Designing a nanobody against a Caldanaerobius DUF370 protein

The site on this DUF370 domain-containing protein from Caldanaerobius posed a mixed chemical problem. A helix and neighbouring strands presented hydrophobic side chains, exposed backbone and charges close together, so a binder had to cover the nonpolar surface without leaving polar groups unpaired.

Target sequence: MFLHLVETKDIALKDVIAILDIDSFNNAECNIELLRHALINGRVEKLSDEESKSVIIANVDGKQVVYFSPFSSITLYKRAYIVDELNIL

Starting nanobody: EVQLVESGGGLVQAGDSLRLSCTASGRLSGNRVSAWFRQAPGKEREFVSVIIWSIGLIDYADSVRGRFSISADSAKNTVYLQMNSLKPEDTAVYYCAVLDSRIANLPELLKNMEHWGQGTQVTVSS

Modelled complex:
């Protein structure tokens, strides 16, 4: 199962740790430290030139990866929940 | 073309403060990475501080953390390095550098800086 982020970037749902609203991300000191560690030891990527609205925190093969996305966290959560339609409950 | 001009260097005593400026001519993108490096005589150029504008992140070399701070004035296309509690070991030529990138892996960014200033001398006497 993959989450579509932008035209050229998908991520496996199993690798996603959190999808945060940008303001919520910026208000927590622990997220600043997480961002620093990902910058040095992993990867941080801004997905678009547009203003970022959400932050995706992931662990891909043991590395921290952080994406800054132009889509809202609500939009990304809706994309992630499309799979629930395949699992009729 | 992007040109970078450093200023604010000089001769000071240990414990003093200096503020370096790096002013860019030309247009810089919102995805710029701005950094300060320094090179002491007989040594390799070393990283001092970075600001990654696209994600709003600032970082420092361990040797200057807590003493130096990087800041910026976007309206003036200027990046500053405030250097407090200077030590003789801080004596070096200080360079500013800029790269346009949306991808931030710090070792890669520091290797690939595109535009460099001419440098400004900082000398700290004991």
């Amino acid at each position: 199962m993959f989450l579509h982020l932008v035209e050229t970037k998908d991520i496996a749902l199993k690798d996603v740790i959190a999808i945060l609203d940008i303001d919520s991300f910026n208000n927590a000191e622990c997220n600043i430290e997480l961002l620093r560690h990902a910058l040095i030891n992993g990867r941080v990527e801004k997905l678009s030139d547009e203003e970022s609205k959400s932050v995706i925190i992931a662990n891909v093969d043991g590395k921290q990866v952080v994406y800054f996305s132009p889509f809202s966290s609500i939009t990304l959560y809706k994309r992630a929940y499309i799979v629930d339609e395949l699992n009729i409950l | 073309e992007v040109q970078l001009v450093e200023s604010g260097g000089g001769l000071v005593q240990a414990g003093d403060s200096l503020r370096l400026s790096c002013t860019a001519s030309g247009r810089l993108s919102g995805n710029r990475v701005s950094a300060w490096f320094r090179q002491a005589p007989g040594k390799e150029r070393e990283f001092v501080s970075v600001i990654i504008w696209s994600i709003g992140l600032i970082d420092y070399a361990d040797s200057v953390r807590g003493r130096f701070s990087i800041s910026a004035d976007s309206a003036k296309n200027t990046v500053y390095l405030q250097m407090n509690s200077l030590k003789p070991e801080d004596t070096a030529v200080y360079y500013c550098a800029v790269l346009d990138s949306r991808i931030a892996n710090l070792p890669e960014l520091l290797k690939n800086m595109e535009h460099w200033g001419q440098g400004t001398q900082v000398t700290v006497s004991s």

Every structure and outcome here was a prediction, with no affinity measurement behind it. Residues are numbered sequentially along each chain, not by an antibody scheme, and all mutations were in the binder.

Initially, the binder's CDR3 formed backbone hydrogen bonds with target Leu39, Val44 and Lys46, while CDR2 covered target Leu35, Leu39, Val44 and Phe68. Each trial modified the best design so far, called the parent sequence.

Trial 1. Leu28→Thr/Ala104→Leu changed a CDR1 residue without steady target contact and an alanine that touched target Val44 and paired with its backbone. The predicted call was better, and both mutations were kept. Leu104 preserved those contacts, and binder Pro107 reached target Ile40. Greater hydrophobic burial may have helped, although neither mutation was tested alone.

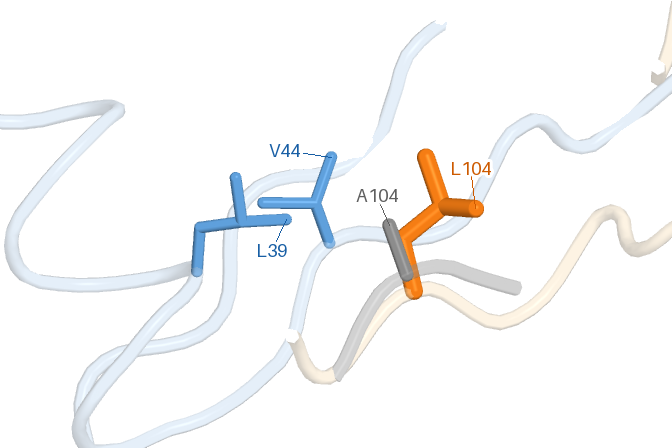
Ala104→Leu near target Leu39 and Val44, with the old side chain gray, the new one orange and target residues blue. Here and below, any dashes link polar atoms that lie close in one sampled model; a bond that most other predictions lack is treated as absent in the text.

Trial 2. Leu57→Glu/Leu104→Ala/Leu106→Val replaced leucines that together covered target Leu35, Leu39 and Val44. The mutations severely compromised predicted affinity. No reliable pose emerged, but adding charge beside a hydrophobic patch while shrinking its partners was plausibly costly.

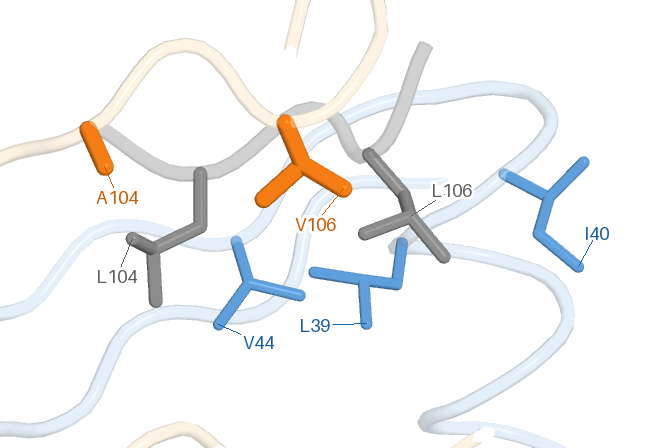
Leu106→Val and Leu104→Ala, overlaid on the parent pose near target Leu39, Ile40 and Val44.

Trial 3. Arg102→Phe/Leu104→Arg/Asn105→Tyr altered residues that respectively formed a salt bridge with target Asp49, touched Val44 and hydrogen-bonded to the Gly42 backbone. This binder was a far weaker predicted hit than the parent sequence. Its placement was uncertain, so losing the salt bridge and burying a charge were only possible explanations.

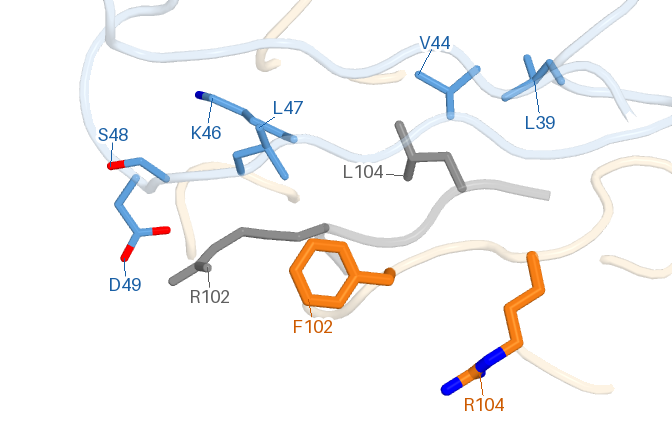
Arg102→Phe and Leu104→Arg, overlaid on the parent pose near target Val44, Lys46 and Asp49.

Trial 4. Ser54→Arg/Asn105→Lys/Leu106→Phe changed the partners of target Lys46, Gly42 and Leu39. The computed call was far worse, and the complex could not be modelled confidently. Repulsion from target Lys46 and Arg43, or crowding by the ring, may have contributed.

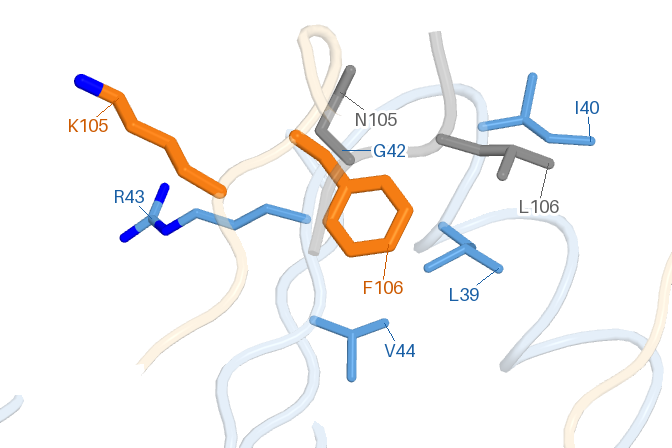
Leu106→Phe and Asn105→Lys, overlaid on the parent pose near target Leu39, Gly42 and Arg43.

Trial 5. Val33→Ile enlarged a CDR1 residue with no persistent target contact. The mutation compromised predicted affinity. Ile33 likewise made none, and binder Arg102 gained a hydrogen bond to the target Leu47 backbone, so the contacts did not explain the decline.

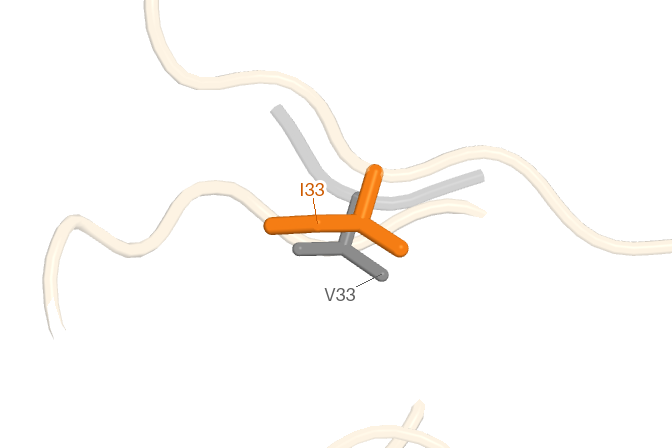
Val33→Ile, with no target residue near enough to draw.

Trial 6. Ser54→Trp/Asn105→Gly replaced a serine lying against target Lys46 and the asparagine bonded to target Gly42. The binder was a weaker predicted hit than the parent sequence. Trp54 added contact with target Phe68, but Gly105 lost the hydrogen bond, and CDR3 packing against target Val44 and Ile40 disappeared. A loosened CDR3 may have outweighed the gains.

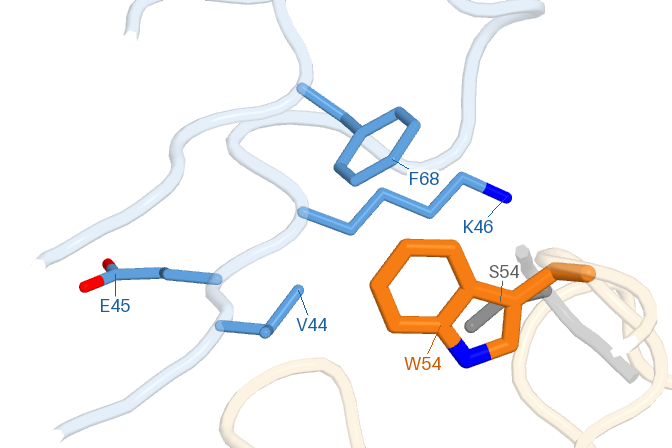
Ser54→Trp near target Lys46 and Phe68.

Trial 7. Leu104→Val/Pro107→Lys changed residues resting on target Val44 and Ile40. The predicted call was worse. Val104 kept its backbone bond but packed against target Leu39 instead, while Lys107 still touched target Ile40. Either valine's shorter reach or the loss of proline's rigidity could have mattered.

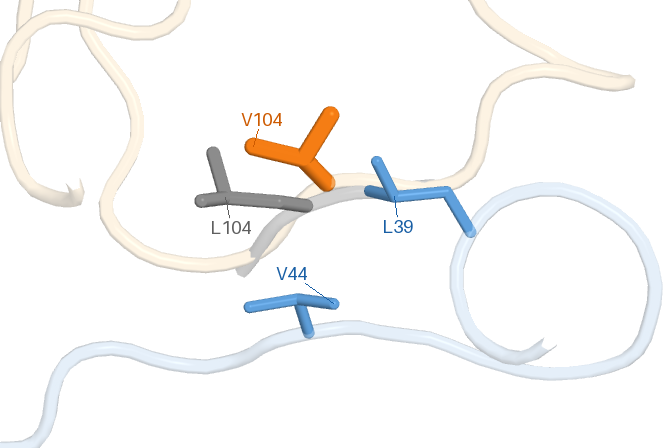
Leu104→Val near target Leu39 and Val44.

Trial 8. Ile55→Glu/Arg102→Asn/Leu106→Ile altered an isoleucine touching target Leu35 and Phe68, the arginine paired with target Asp49, and a leucine on target Leu39. Together they lowered predicted affinity. Glu55 formed a salt bridge with target Lys46 but lost the hydrophobic contacts, Asn102 kept only its backbone bond, and Ile106 preserved leucine's contacts. The new ion pair apparently could not repay the losses.

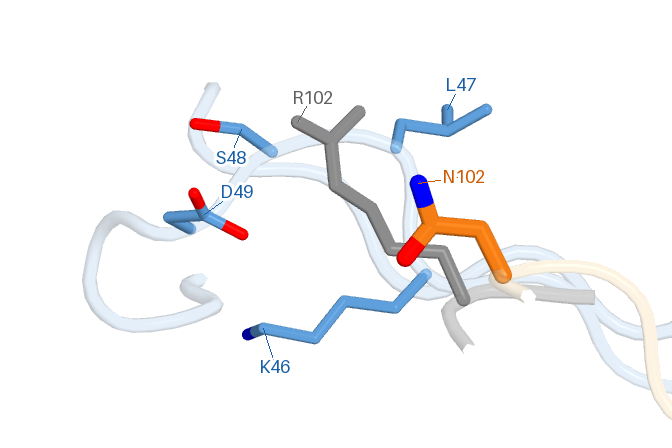
Arg102→Asn near target Lys46, Ser48 and Asp49.

Trial 9. Arg102→Glu/Leu104→Asp/Leu106→Lys changed the partners of target Asp49, Val44 and Leu39. This binder was a far weaker computed hit than the parent sequence and had no dependable pose. Glutamate probably repelled target Asp49, while the other charges would have been costly to strip of water.

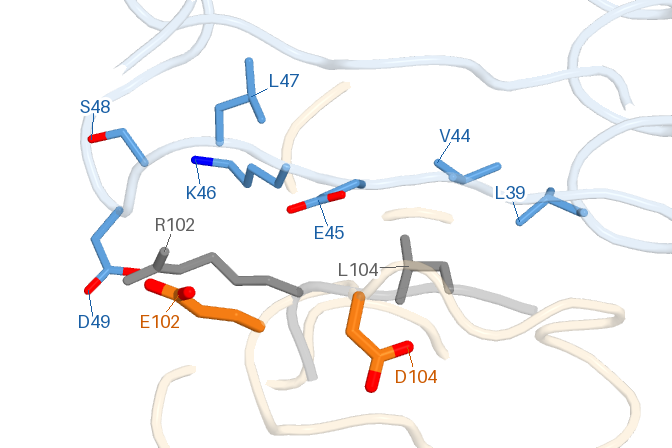
Arg102→Glu and Leu104→Asp with target Val44, Lys46 and Asp49.

Trial 10. Gly30→Ser added a side chain at a CDR1 position lacking steady target contact. The predicted call was no appreciable difference, and the parent sequence stayed. Ser30 only grazed target Lys46 and Asp49, probably too lightly to matter.

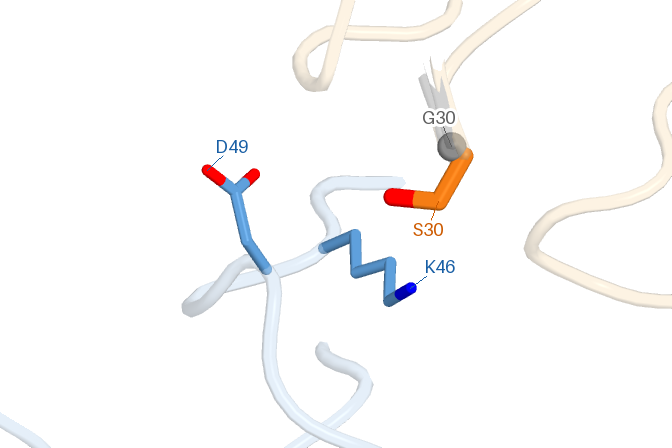
Gly30→Ser near target Lys46 and Asp49.

Trial 11. Ile55→Leu/Leu104→Phe/Leu106→Ile reshaped residues that together covered target Leu35, Phe68, Val44 and Leu39. The mutations boosted predicted affinity and were all carried forward. Leu55 kept target Phe68 but released Leu35, Phe104 held target Val44, and Ile106 spanned target Leu39 and Ile40. Closer hydrophobic fit over intact backbone bonds was the likely reason, though no mutation could take sole credit.

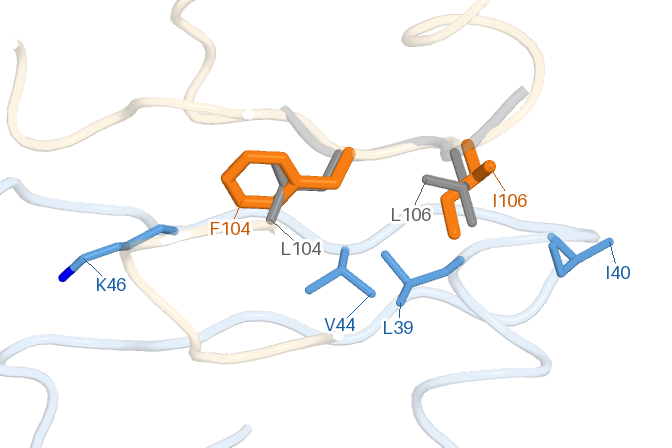
Leu104→Phe and Leu106→Ile near target Leu39, Ile40 and Val44.

Trial 12. Asn105→Gln lengthened the side chain bonded to the target Gly42 backbone. The binder was a weaker predicted hit than the parent sequence. Gln105 kept that bond and also touched target Arg43, so the contacts offered no clear explanation. Ordering a longer side chain may have cost more.

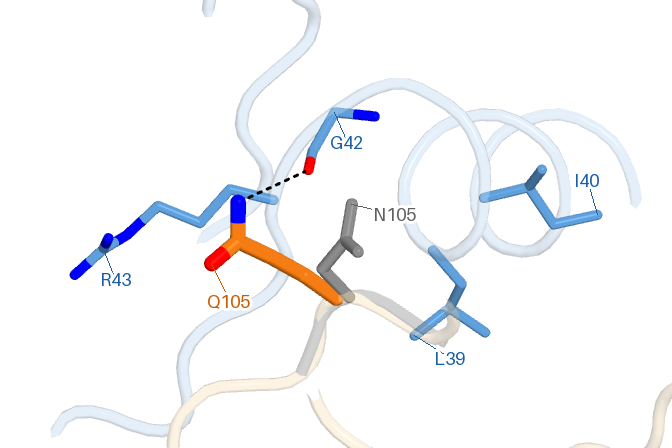
Asn105→Gln near target Gly42 and Arg43.

Trial 13. Ile52→Met replaced a CDR2 residue that only brushed target Leu39. The computed call was better, and methionine entered the parent sequence. Met52 settled against target Leu39, although binder Leu57 lost contact with target Leu35. The flexible, unbranched chain probably reached the helix more easily.

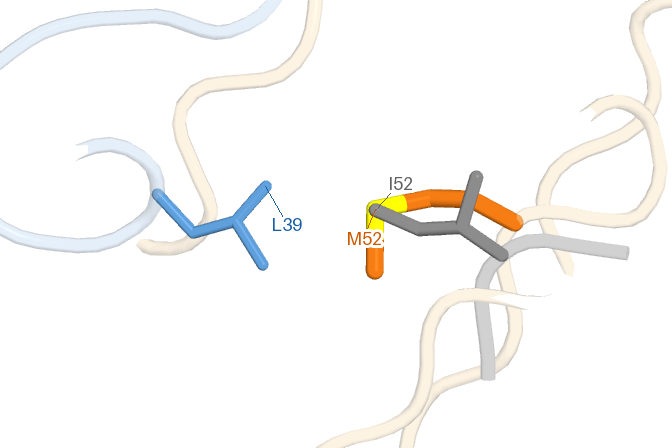
Ile52→Met near target Leu39.

Trial 14. Asn31→Ser/Leu55→Phe changed a hydrogen-bond partner of target Asp49 and a leucine now touching target Lys46 and Phe68. The mutations sharply reduced predicted affinity. Both new residues kept those contacts, while binder Ile106 lost target Ile40. The ring may have shifted the interface, but the contacts hardly accounted for so large a drop.

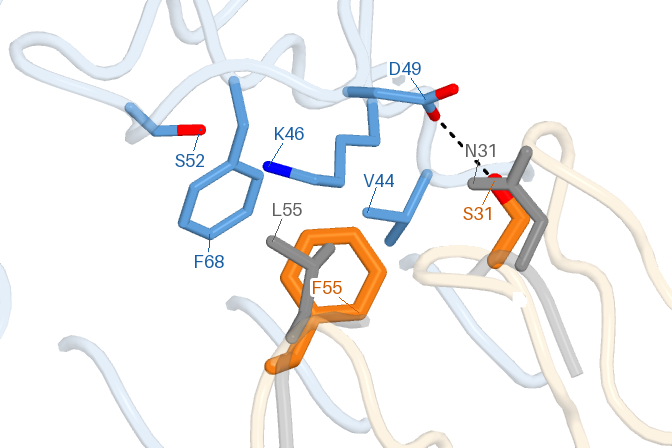
Leu55→Phe and Asn31→Ser near target Lys46, Asp49 and Phe68.

Trial 15. Ile103→Thr put a smaller, polar residue where isoleucine lay across target Arg43 and Glu45. The binder was a weaker modelled hit than the parent sequence. Thr103 hydrogen-bonded to the target Val44 backbone but left Arg43, and binder Met52 and Phe104 lost their hydrophobic packing. Isoleucine probably better suited the nonpolar stems of those charged side chains.

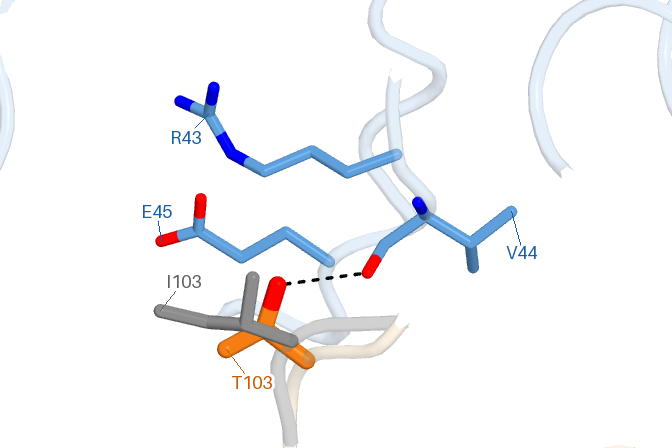
Ile103→Thr near target Arg43, Val44 and Glu45.

Trial 16. Arg102→Tyr replaced the arginine that ran along target Lys46, Leu47 and Ser48 to pair with Asp49. The predicted call was far worse. Tyr102 kept the backbone pairing and hydrogen-bonded to target Asp49, but the salt bridge and the bond to target Leu47 vanished. A neutral hydrogen bond seemed a poor substitute for complementary charge.

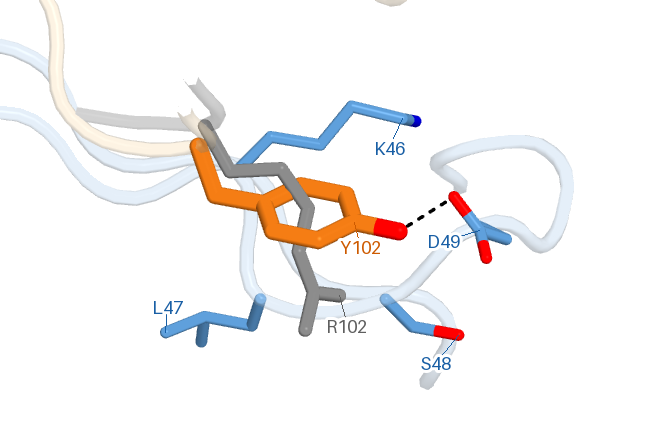
Arg102→Tyr near target Lys46, Leu47 and Asp49.

Trial 17. Phe104→Leu removed the ring resting on target Val44. The mutation spared predicted affinity, and the parent sequence retained phenylalanine. Leu104 maintained the backbone bond and leaned on target Leu39. The ring thus seemed dispensable, suggesting that the gain in trial 11 owed more to binder position 55 or 106.

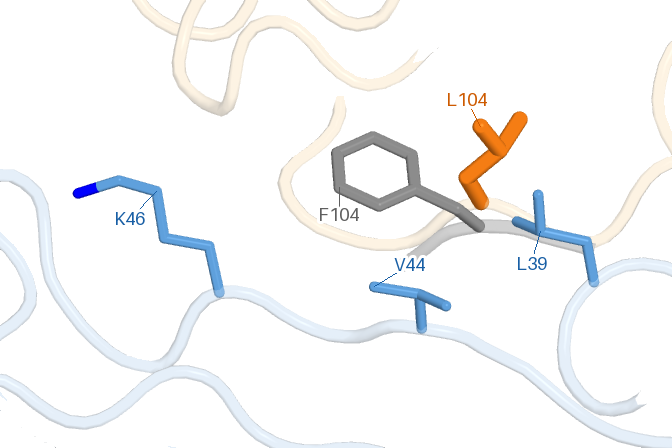
Phe104→Leu near target Leu39 and Val44.

Trial 18. Leu57→Val shortened a CDR2 residue touching target Leu39. The binder was a weaker predicted hit than the parent sequence. Val57 contacted target Leu35, Leu39 and Phe68, but binder Met52 moved from target Leu39 to Lys46, which binder Ser54 no longer touched. That rearrangement may have cost more than the added contacts returned.

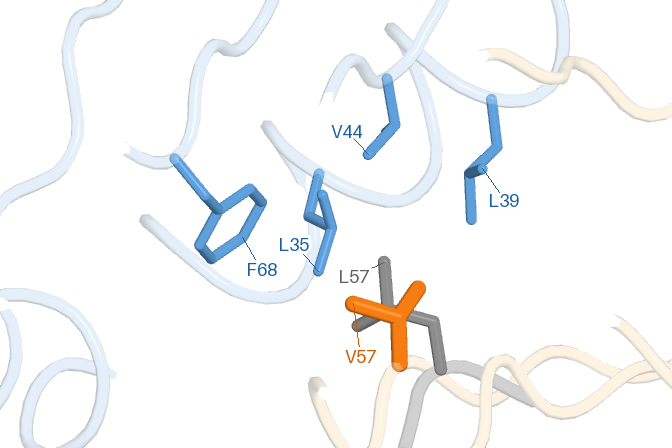
Leu57→Val near target Leu35, Leu39 and Phe68.

The best design came from trial 13 and carried Leu28→Thr/Ile52→Met/Ile55→Leu/Ala104→Phe/Leu106→Ile. It was predicted to bind far better than the starting nanobody, with a confidently modelled interface.

Final sequence: EVQLVESGGGLVQAGDSLRLSCTASGRTSGNRVSAWFRQAPGKEREFVSVIMWSLGLIDYADSVRGRFSISADSAKNTVYLQMNSLKPEDTAVYYCAVLDSRIFNIPELLKNMEHWGQGTQVTVSS

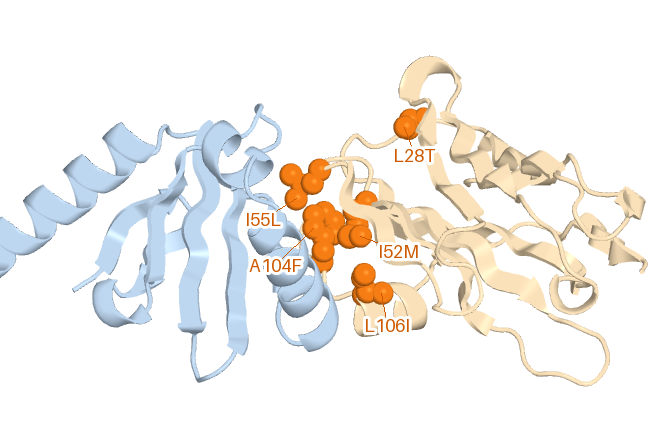
The final complex, with the target pale blue, the binder pale orange and side chains differing from the start as orange spheres.

Overall, the predictions favored a CDR3 whose backbone paired with target Leu39, Val44 and Lys46. Along that loop they preferred arginine at 102 for target Asp49, isoleucine at 103 across target Arg43 and Glu45, phenylalanine or leucine at 104 near target Val44, the short amide of asparagine at 105 for target Gly42, and an aliphatic residue such as isoleucine at 106 against target Leu39 and Ile40. In CDR2 they favored Met52, Leu55 and Leu57 over the hydrophobic surface around target Leu39 and Phe68.

The predictions disfavored replacing binder Arg102, making position 103 polar, lengthening 105, shortening 57 or enlarging 33. Charges at the binder's hydrophobic positions and aromatic rings at 54, 55 or 106 also fared poorly, though only ever in combination with other mutations. An added contact was no guarantee of improvement, especially when neighbouring packing was lost.